The target is a putative 4-carboxymuconolactone decarboxylase: MADNRSNQIEQTPGLKPVTITNEESMADTKSETQALFDEGLKLRREVLGAEYVDGSLARANDFMMAFQHITTEWCWGYAWGRPGLEKKTRSMLNLAMLTALNRPAEIKLHVKGALNNGVTVEEIKEILLQATVYCGIPAGLDAFKVANQVLEEEGAFKEPQA

The starting nanobody, numbered sequentially rather than by an antibody scheme: QVQLVESGGGLVQPGGRLRLSCAASGFRDDFLAVQWYRQSPGTERELVAAIVVKVDYTDYGDSVKGRFTISRDNAKTTVYLEMNSLKPEDTATYYCSAMGKTRSYWGRGTQVTVSS

Predicted starting complex, target first:
């Protein structure tokens, strides 16, 4: 006699209902998620710059809140926080992937991030050349244009004065 | 259950000052950010000030920069809005919003009226 109704919470006279307290379960989950967020915020600020990151968080509305949590926790805390690749290497991968996805705005951010992580101008050039060959000339052109603009703005080229 | 309660609103003359408080209860983790908004009848809600709690980064709307200061009490999970040099155009209902993990929480608002 197997009655699956015994798996449902049904109030029977004289029995205390089995209750899992949300506060205890959520407290444990919040503590782990909070630690992931804190590590992610630290890494995000180190790579993309504290002023940019803090300003983005300060102006987030209800709609953007979910994005700020998932990017900070899982992109930055989880993925970037793993010891298996250095931040420099992760920046190099991101430049190639963003080129393949043809994401100029994110390439702009991650060229700055790559410089912060010690990727050299010559390495950025090699990454974009590789991506151009494997992902197509039009995407490579867009990535080179954006990267060149950012590198000029950051003073990354050594040039004689006028 | 997380609750936000604003207080400190009232009637003040131009040039005066007020201090608004936003007290949080029932929350176990720190908020990511706390923001003050204001809204006058017939207008859109306007972001006035924000604090990113974990790093104490503050930002302000252009119309209040230099006159308003957002801060928080580390011991009590209370966020303040110090409003100085108040102008008639600052008259509005002021709302506190706290960005939690899964949602933002909102207070019911406190009225600030600046008039002669």
């Amino acid at each position: 006699m197997a009655d699956n109704r015994s798996n449902q919470i049904e109030q029977t006279p004289g029995l205390k209902p089995v209750t899992i307290t949300n506060e205890e379960s959520m407290a444990d989950t919040k503590s782990e998620t909070q630690a992931l967020f804190d590590e992610g915020l630290k890494l995000r600020r180190e790579v993309l710059g504290a002023e940019y990151v803090d300003g983005s968080l300060a102006r987030a509305n209800d709609f953007m809140m979910a994005f700020q949590h998932i990017t900070t926790e899982w992109c930055w805390g989880y993925a970037w926080g793993r010891p298996g690749l250095e931040k420099k290497t992760r920046s190099m991968l991101n430049l190639a992937m963003l080129t393949a996805l043809n994401r100029p705005a994110e390439i702009k951010l991650h060229v700055k991030g790559a410089l912060n992580n010690g990727v050299t101008v010559e390495e950025i050039k090699e990454i974009l050349l590789q991506a151009t060959v494997y992902c197509g000339i039009p995407a490579g052109l867009d990535a080179f244009k954006v990267a060149n603009q950012v590198l000029e703005e950051e003073g990354a080229f050594k040039e004689p004065q006028a | 259950q997380v609750q936000l309660v604003e207080s400190g609103g009232g009637l003040v003359q131009p040039g005066g000052r007020l201090r608004l408080s936003c007290a949080a209860s029932g929350f176990r983790d720190d908020f990511l950010a706390v923001q003050w908004y204001r809204q006058s009848p017939g207008t859109e809600r306007e972001l006035v000030a924000a604090i990113v709690v974990k790093v104490d980064y503050t930002d302000y709307g252009d119309s209040v920069k230099g006159r308003f200061t957002i801060s928080r009490d580390n011991a009590k999970t209370t966020v303040y809005l110090e409003m100085n040099s108040l102008k008639p155009e600052d008259t509005a209902t002021y709302y506190c919003s706290a960005m939690g993990k899964t949602r933002s929480y909102w207070g019911r608002g406190t009225q600030v009226t600046v008039s002669s």

All structures and effects of sequence changes described here are computational predictions, not measurements.

## Step 1: Q35I and K54N

In the binder, Q35 (CDR1) hydrogen-bonds to the backbone of target A58 and A60, and K54 (CDR2) forms a salt bridge with target D38. Replacing both is strongly disfavored by the calculation. No reliable pose emerges. Lost polar contacts may be responsible, but this step cannot separate the replacements.

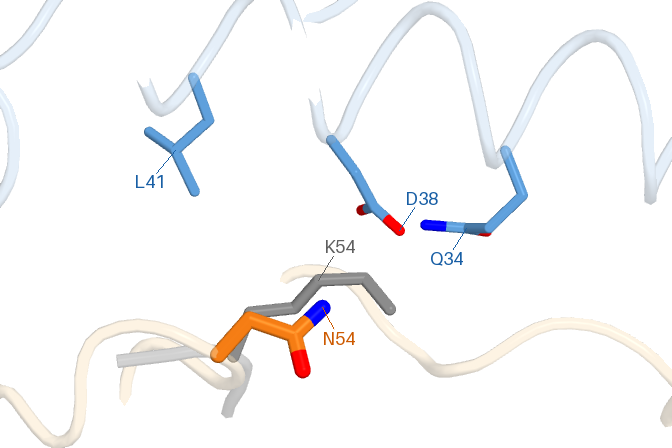
K54N laid onto the earlier pose near target Q34, D38 and L41, with the old side chain gray, the new one orange and target residues blue. In every panel, a dashed line is a polar contact in that particular model; the text follows the consensus of the predictions, so the two can differ.

## Step 2: V55N and G100D

Binder V55 (CDR2) rests against target R45, while the backbone of G100 (CDR3) hydrogen-bonds to target H69. The pair ranks far lower, with no dependable placement. Aspartate might crowd the loop, or asparagine might suit valine's site poorly.

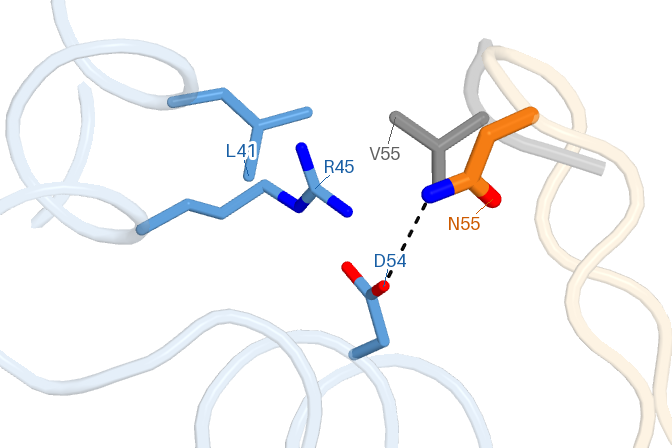
V55N near target L41, R45 and D54.

## Step 3: R28T

Binder R28 (CDR1) has no lasting contact with the target. The prediction is essentially unchanged. Threonine makes no steady contact either, and the starting design remains the running best.

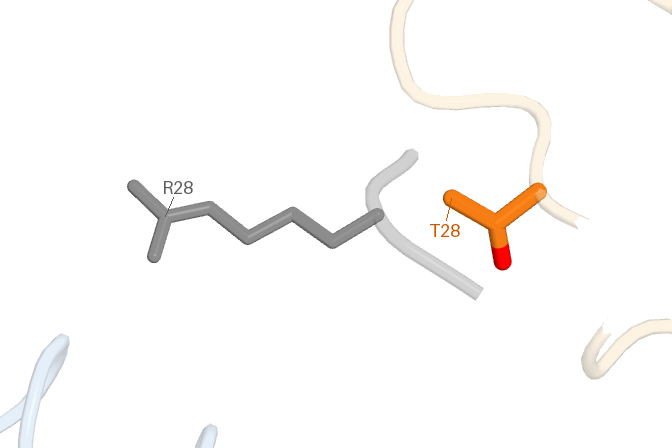
R28T, with the old binder laid onto the new pose and no target residue nearby.

## Step 4: A33V and V55T

Binder A33 (CDR1) only grazes target L57, and V55 leans on target R45. This pair comes out ahead in the prediction and becomes the running best.

V33 reaches target L57, A58 and M65, while T55 keeps the R45 contact and hydrogen-bonds to target D54. Valine adds nonpolar surface, and threonine supplies a hydroxyl within a valine-like shape. Either or both could explain the gain.

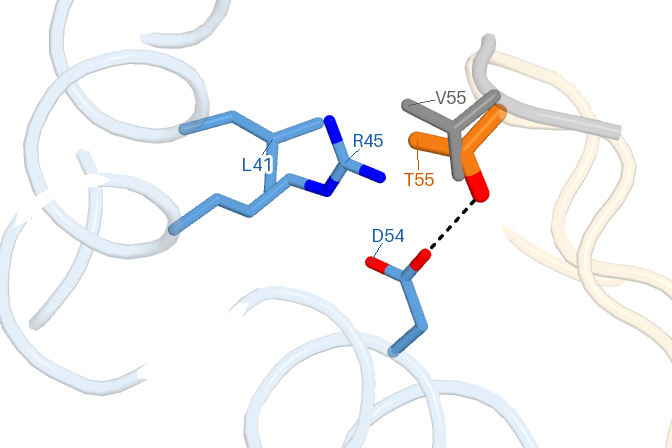
V55T near target L41, R45 and D54.

## Step 5: M99K

Binder M99 (CDR3) now lies against target A60, N61 and M65. Lysine is expected to enhance affinity and is carried forward.

K99 touches target N61, D62 and M65, forming a salt bridge with D62, and binder W106 gains a hydrogen bond to that same aspartate. Lysine probably suits the site because its long chain preserves packing while delivering a complementary charge.

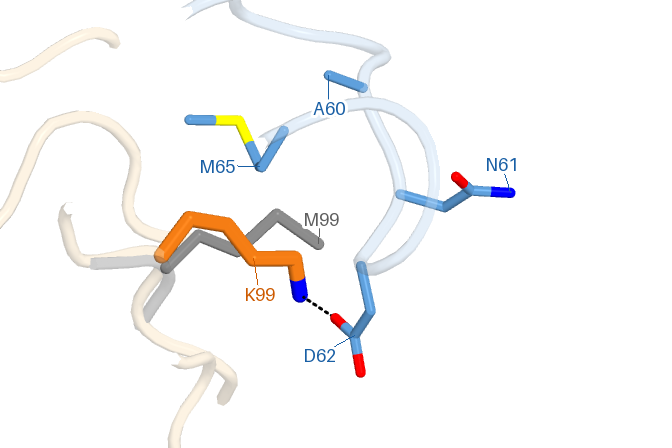
M99K near target A60, N61, D62 and M65.

## Step 6: Y57R and K99Y

Binder Y57 (CDR2) covers target D54, G55 and A58, and K99 pairs with target D62. The calculation heavily disfavors these replacements and finds no convincing pose. Removing both an aromatic contact and a salt bridge is a plausible cause.

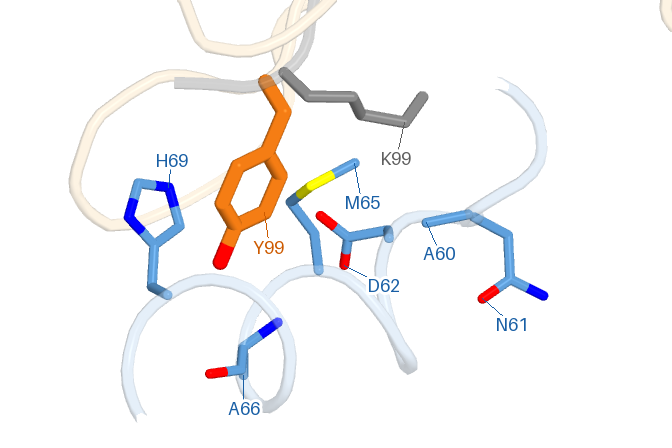
K99Y near target N61, D62, M65 and H69.

## Step 7: L32I and V33Y

In CDR1, binder L32 touches target F37, M65 and H69, and V33 touches target A58. The variant comes out far behind in the prediction.

I32 retains only F37. Y33 contacts target L57 and hydrogen-bonds to the A60 backbone, but binder K99 loses target N61. The large ring may disturb its neighbors, or isoleucine's branching may fit less well.

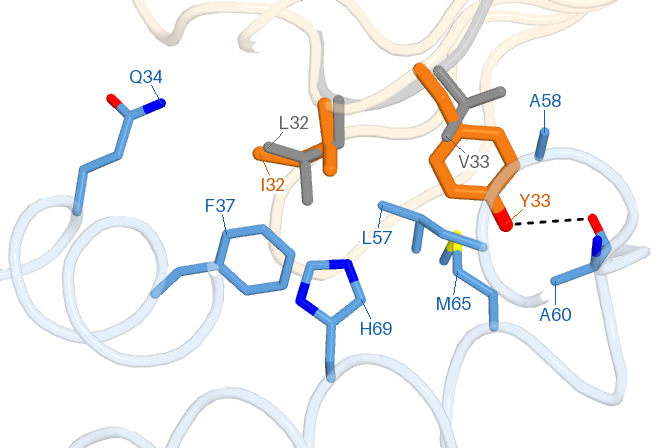
L32I and V33Y near target F37, L57, A58, A60 and M65.

## Step 8: K54R and S97N

Binder K54 pairs with target D38, and S97 (CDR3) just brushes target D62. The ranking hardly moves, so neither replacement is kept.

R54 preserves the salt bridge and reaches target L41, while N97 stays marginal. Some packing by binder V33, K99 and W106 disappears, perhaps offsetting the added contact.

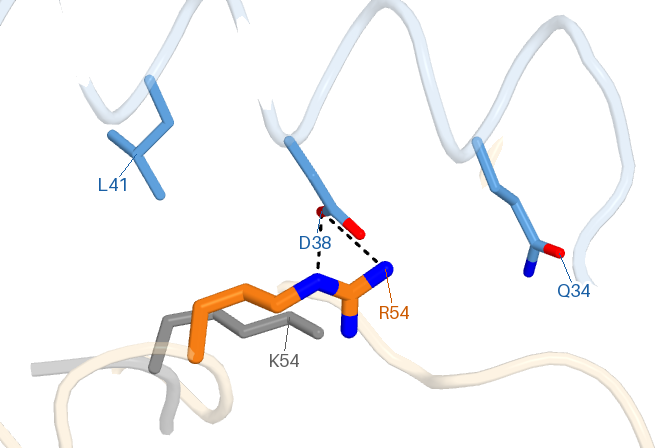
K54R near target Q34, D38 and L41.

## Step 9: A50W and K101T

Binder A50 (CDR2) sits against target A58. K101 (CDR3) touches target T33 and H69 and forms a salt bridge with E73. Together, the replacements are expected to reduce affinity sharply.

W50 contacts target A58 and R59, but the salt bridge from binder D59 to R59 vanishes. T101 reaches only target Q34. Crowding by tryptophan is plausible, though not tested alone.

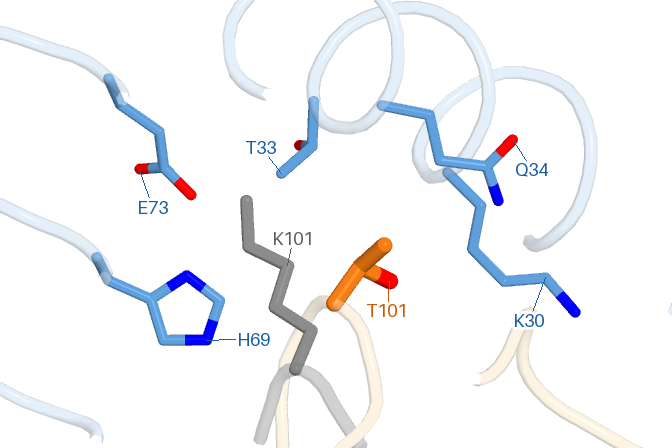
K101T near target T33, Q34, H69 and E73.

## Step 10: D30R and K99Q

Both old binder residues make salt bridges, D30 (CDR1) with target K30 and K99 with target D62. This variant ranks much lower than the running best.

R30 merely skims target Q34, Q99 keeps only target M65, and binder W106 lets go of D62. Reversing one charge and neutralizing another probably costs useful attraction.

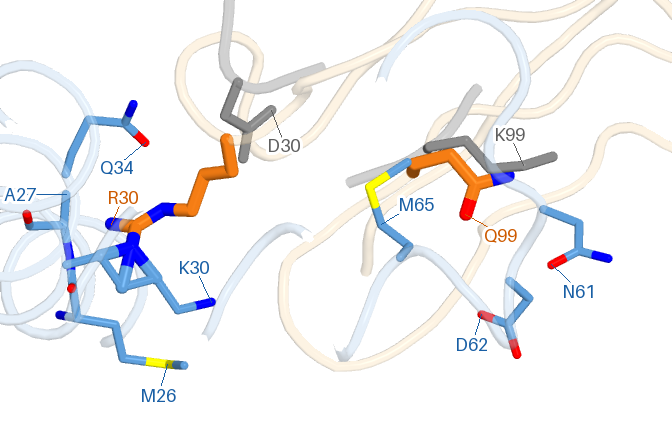
D30R and K99Q near target K30, Q34, D62 and M65.

## Step 11: A50F and Y57H

Binder A50 and Y57 both meet target A58, with Y57 also spanning target D54 and G55. The pair falls far behind in the prediction, and its pose is uncertain. Both aromatics tried at position 50 accompany large losses, suggesting limited room, although histidine may also cover the helix poorly.

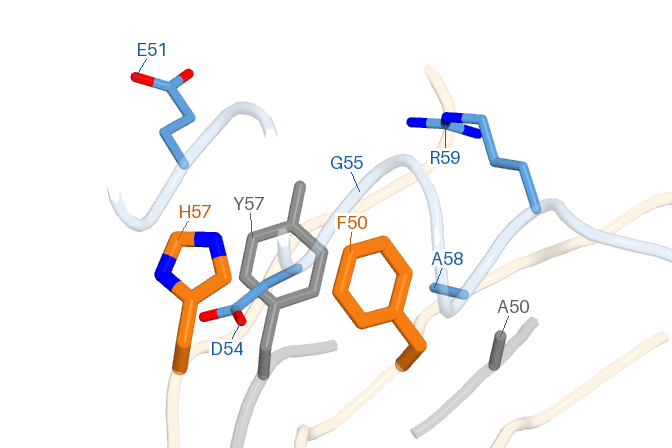
A50F and Y57H near target D54, G55, A58 and R59.

## Step 12: Q35I

This step changes only binder Q35, which hydrogen-bonds to the backbone of target A58 and A60. Isoleucine is strongly disfavored by the calculation.

I35 hardly reaches A58, and binder A50 and K99 also lose packing. A hydrocarbon side chain cannot make the amide's hydrogen bonds, which likely position this region. This replacement alone could account for step 1.

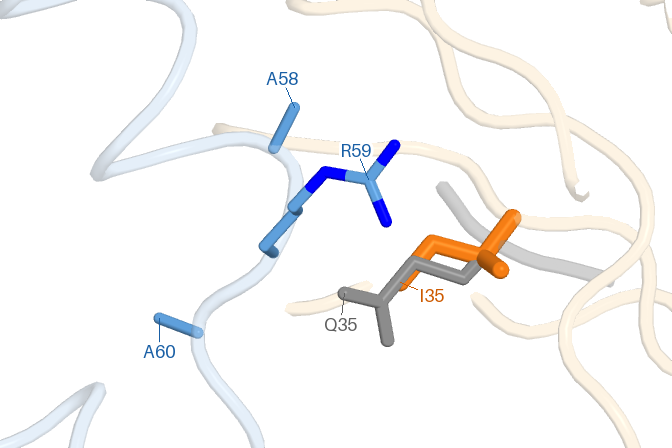
Q35I near target A58, R59 and A60.

## Step 13: K54D and K101P

Binder K54 pairs with target D38, while K101 pairs with target E73 and touches T33 and H69. The combination ranks higher and becomes the running best.

Binder D54 forms a salt bridge with target R45 instead. P101 nestles against target F37 and H69, with a backbone hydrogen bond to H69, although binder L32 loses target M65 and H69. Proline may stiffen CDR3 while fitting the aromatic surface, but its share of the gain is unknown.

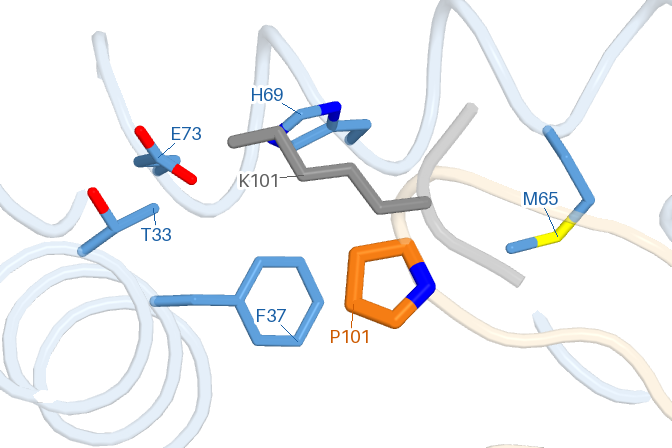
K101P near target T33, F37, H69 and E73.

## Step 14: S104R

Binder S104 (CDR3) hydrogen-bonds to target D62. Arginine is expected to reduce affinity and is not kept.

R104 does form a salt bridge with D62, but binder Q35 loses its bond to target A60, and K99 shifts toward the target backbone at L57 and A60. A second long, positive side chain may disrupt an already well-arranged site.

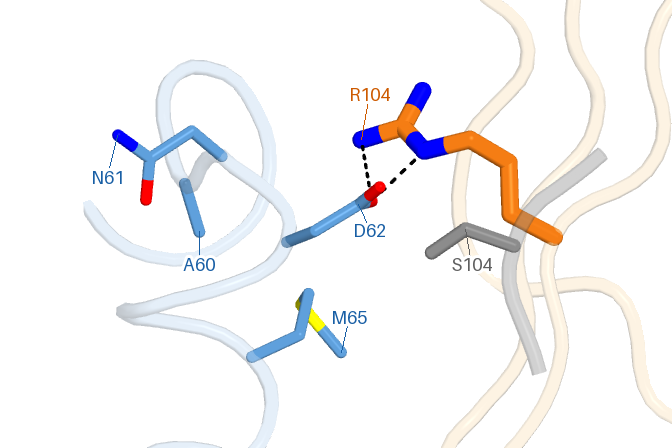
S104R near target A60, N61, D62 and M65.

## Step 15: T55G and T102S

Binder T55 hydrogen-bonds to target D54, and T102 (CDR3) lightly touches target H69. These replacements come out behind in the prediction.

G55 has no stable contact, S102 remains peripheral, and binder P101 loses its packing against target F37 and H69. The missing hydroxyl at 55 and looser loops could both contribute.

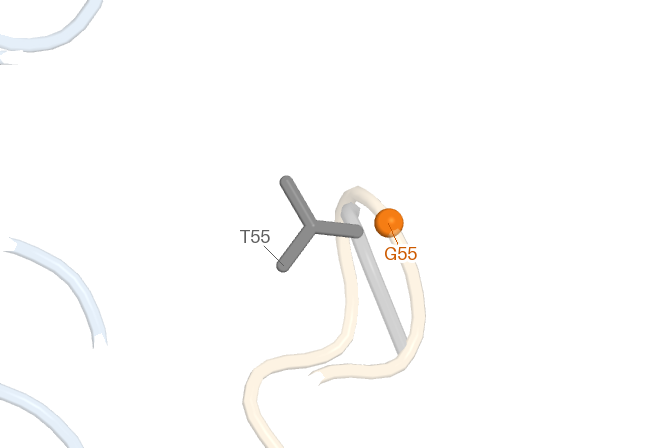
T55G, with the old binder laid onto the new pose and no target residue nearby.

## What the predictions favor

The overall best design comes from step 13 and carries A33V, K54D, V55T, M99K and K101P. It ranks far higher than the start, with a confidently predicted interface.

Its sequence is: QVQLVESGGGLVQPGGRLRLSCAASGFRDDFLVVQWYRQSPGTERELVAAIVVDTDYTDYGDSVKGRFTISRDNAKTTVYLEMNSLKPEDTATYYCSAKGPTRSYWGRGTQVTVSS

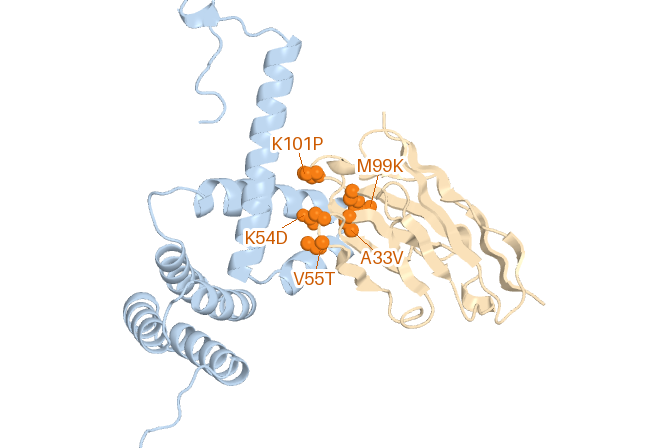
The final complex, with the target pale blue, the binder pale orange and changed side chains as orange spheres.

The clearest predicted preferences, from single replacements, are for glutamine at binder position 35 to bond with the backbone of target A58 and A60, lysine at 99 to pair with target D62, and serine rather than arginine at 104. Binder W106 also engages D62.

Paired replacements give less certain guidance. Around target A58, the predictions favor compact V33 and A50 alongside aromatic Y57. Binder L32 and P101 offer nonpolar surface to target F37, and T55 offers a hydroxyl to target D54. Acidic binder residues at 54 and 59 complement target R45 and R59.

The predictions argue against aromatics at 33 or 50, losing the amide at 35 or the charge at 99, and adding a salt bridge at the expense of neighboring contacts.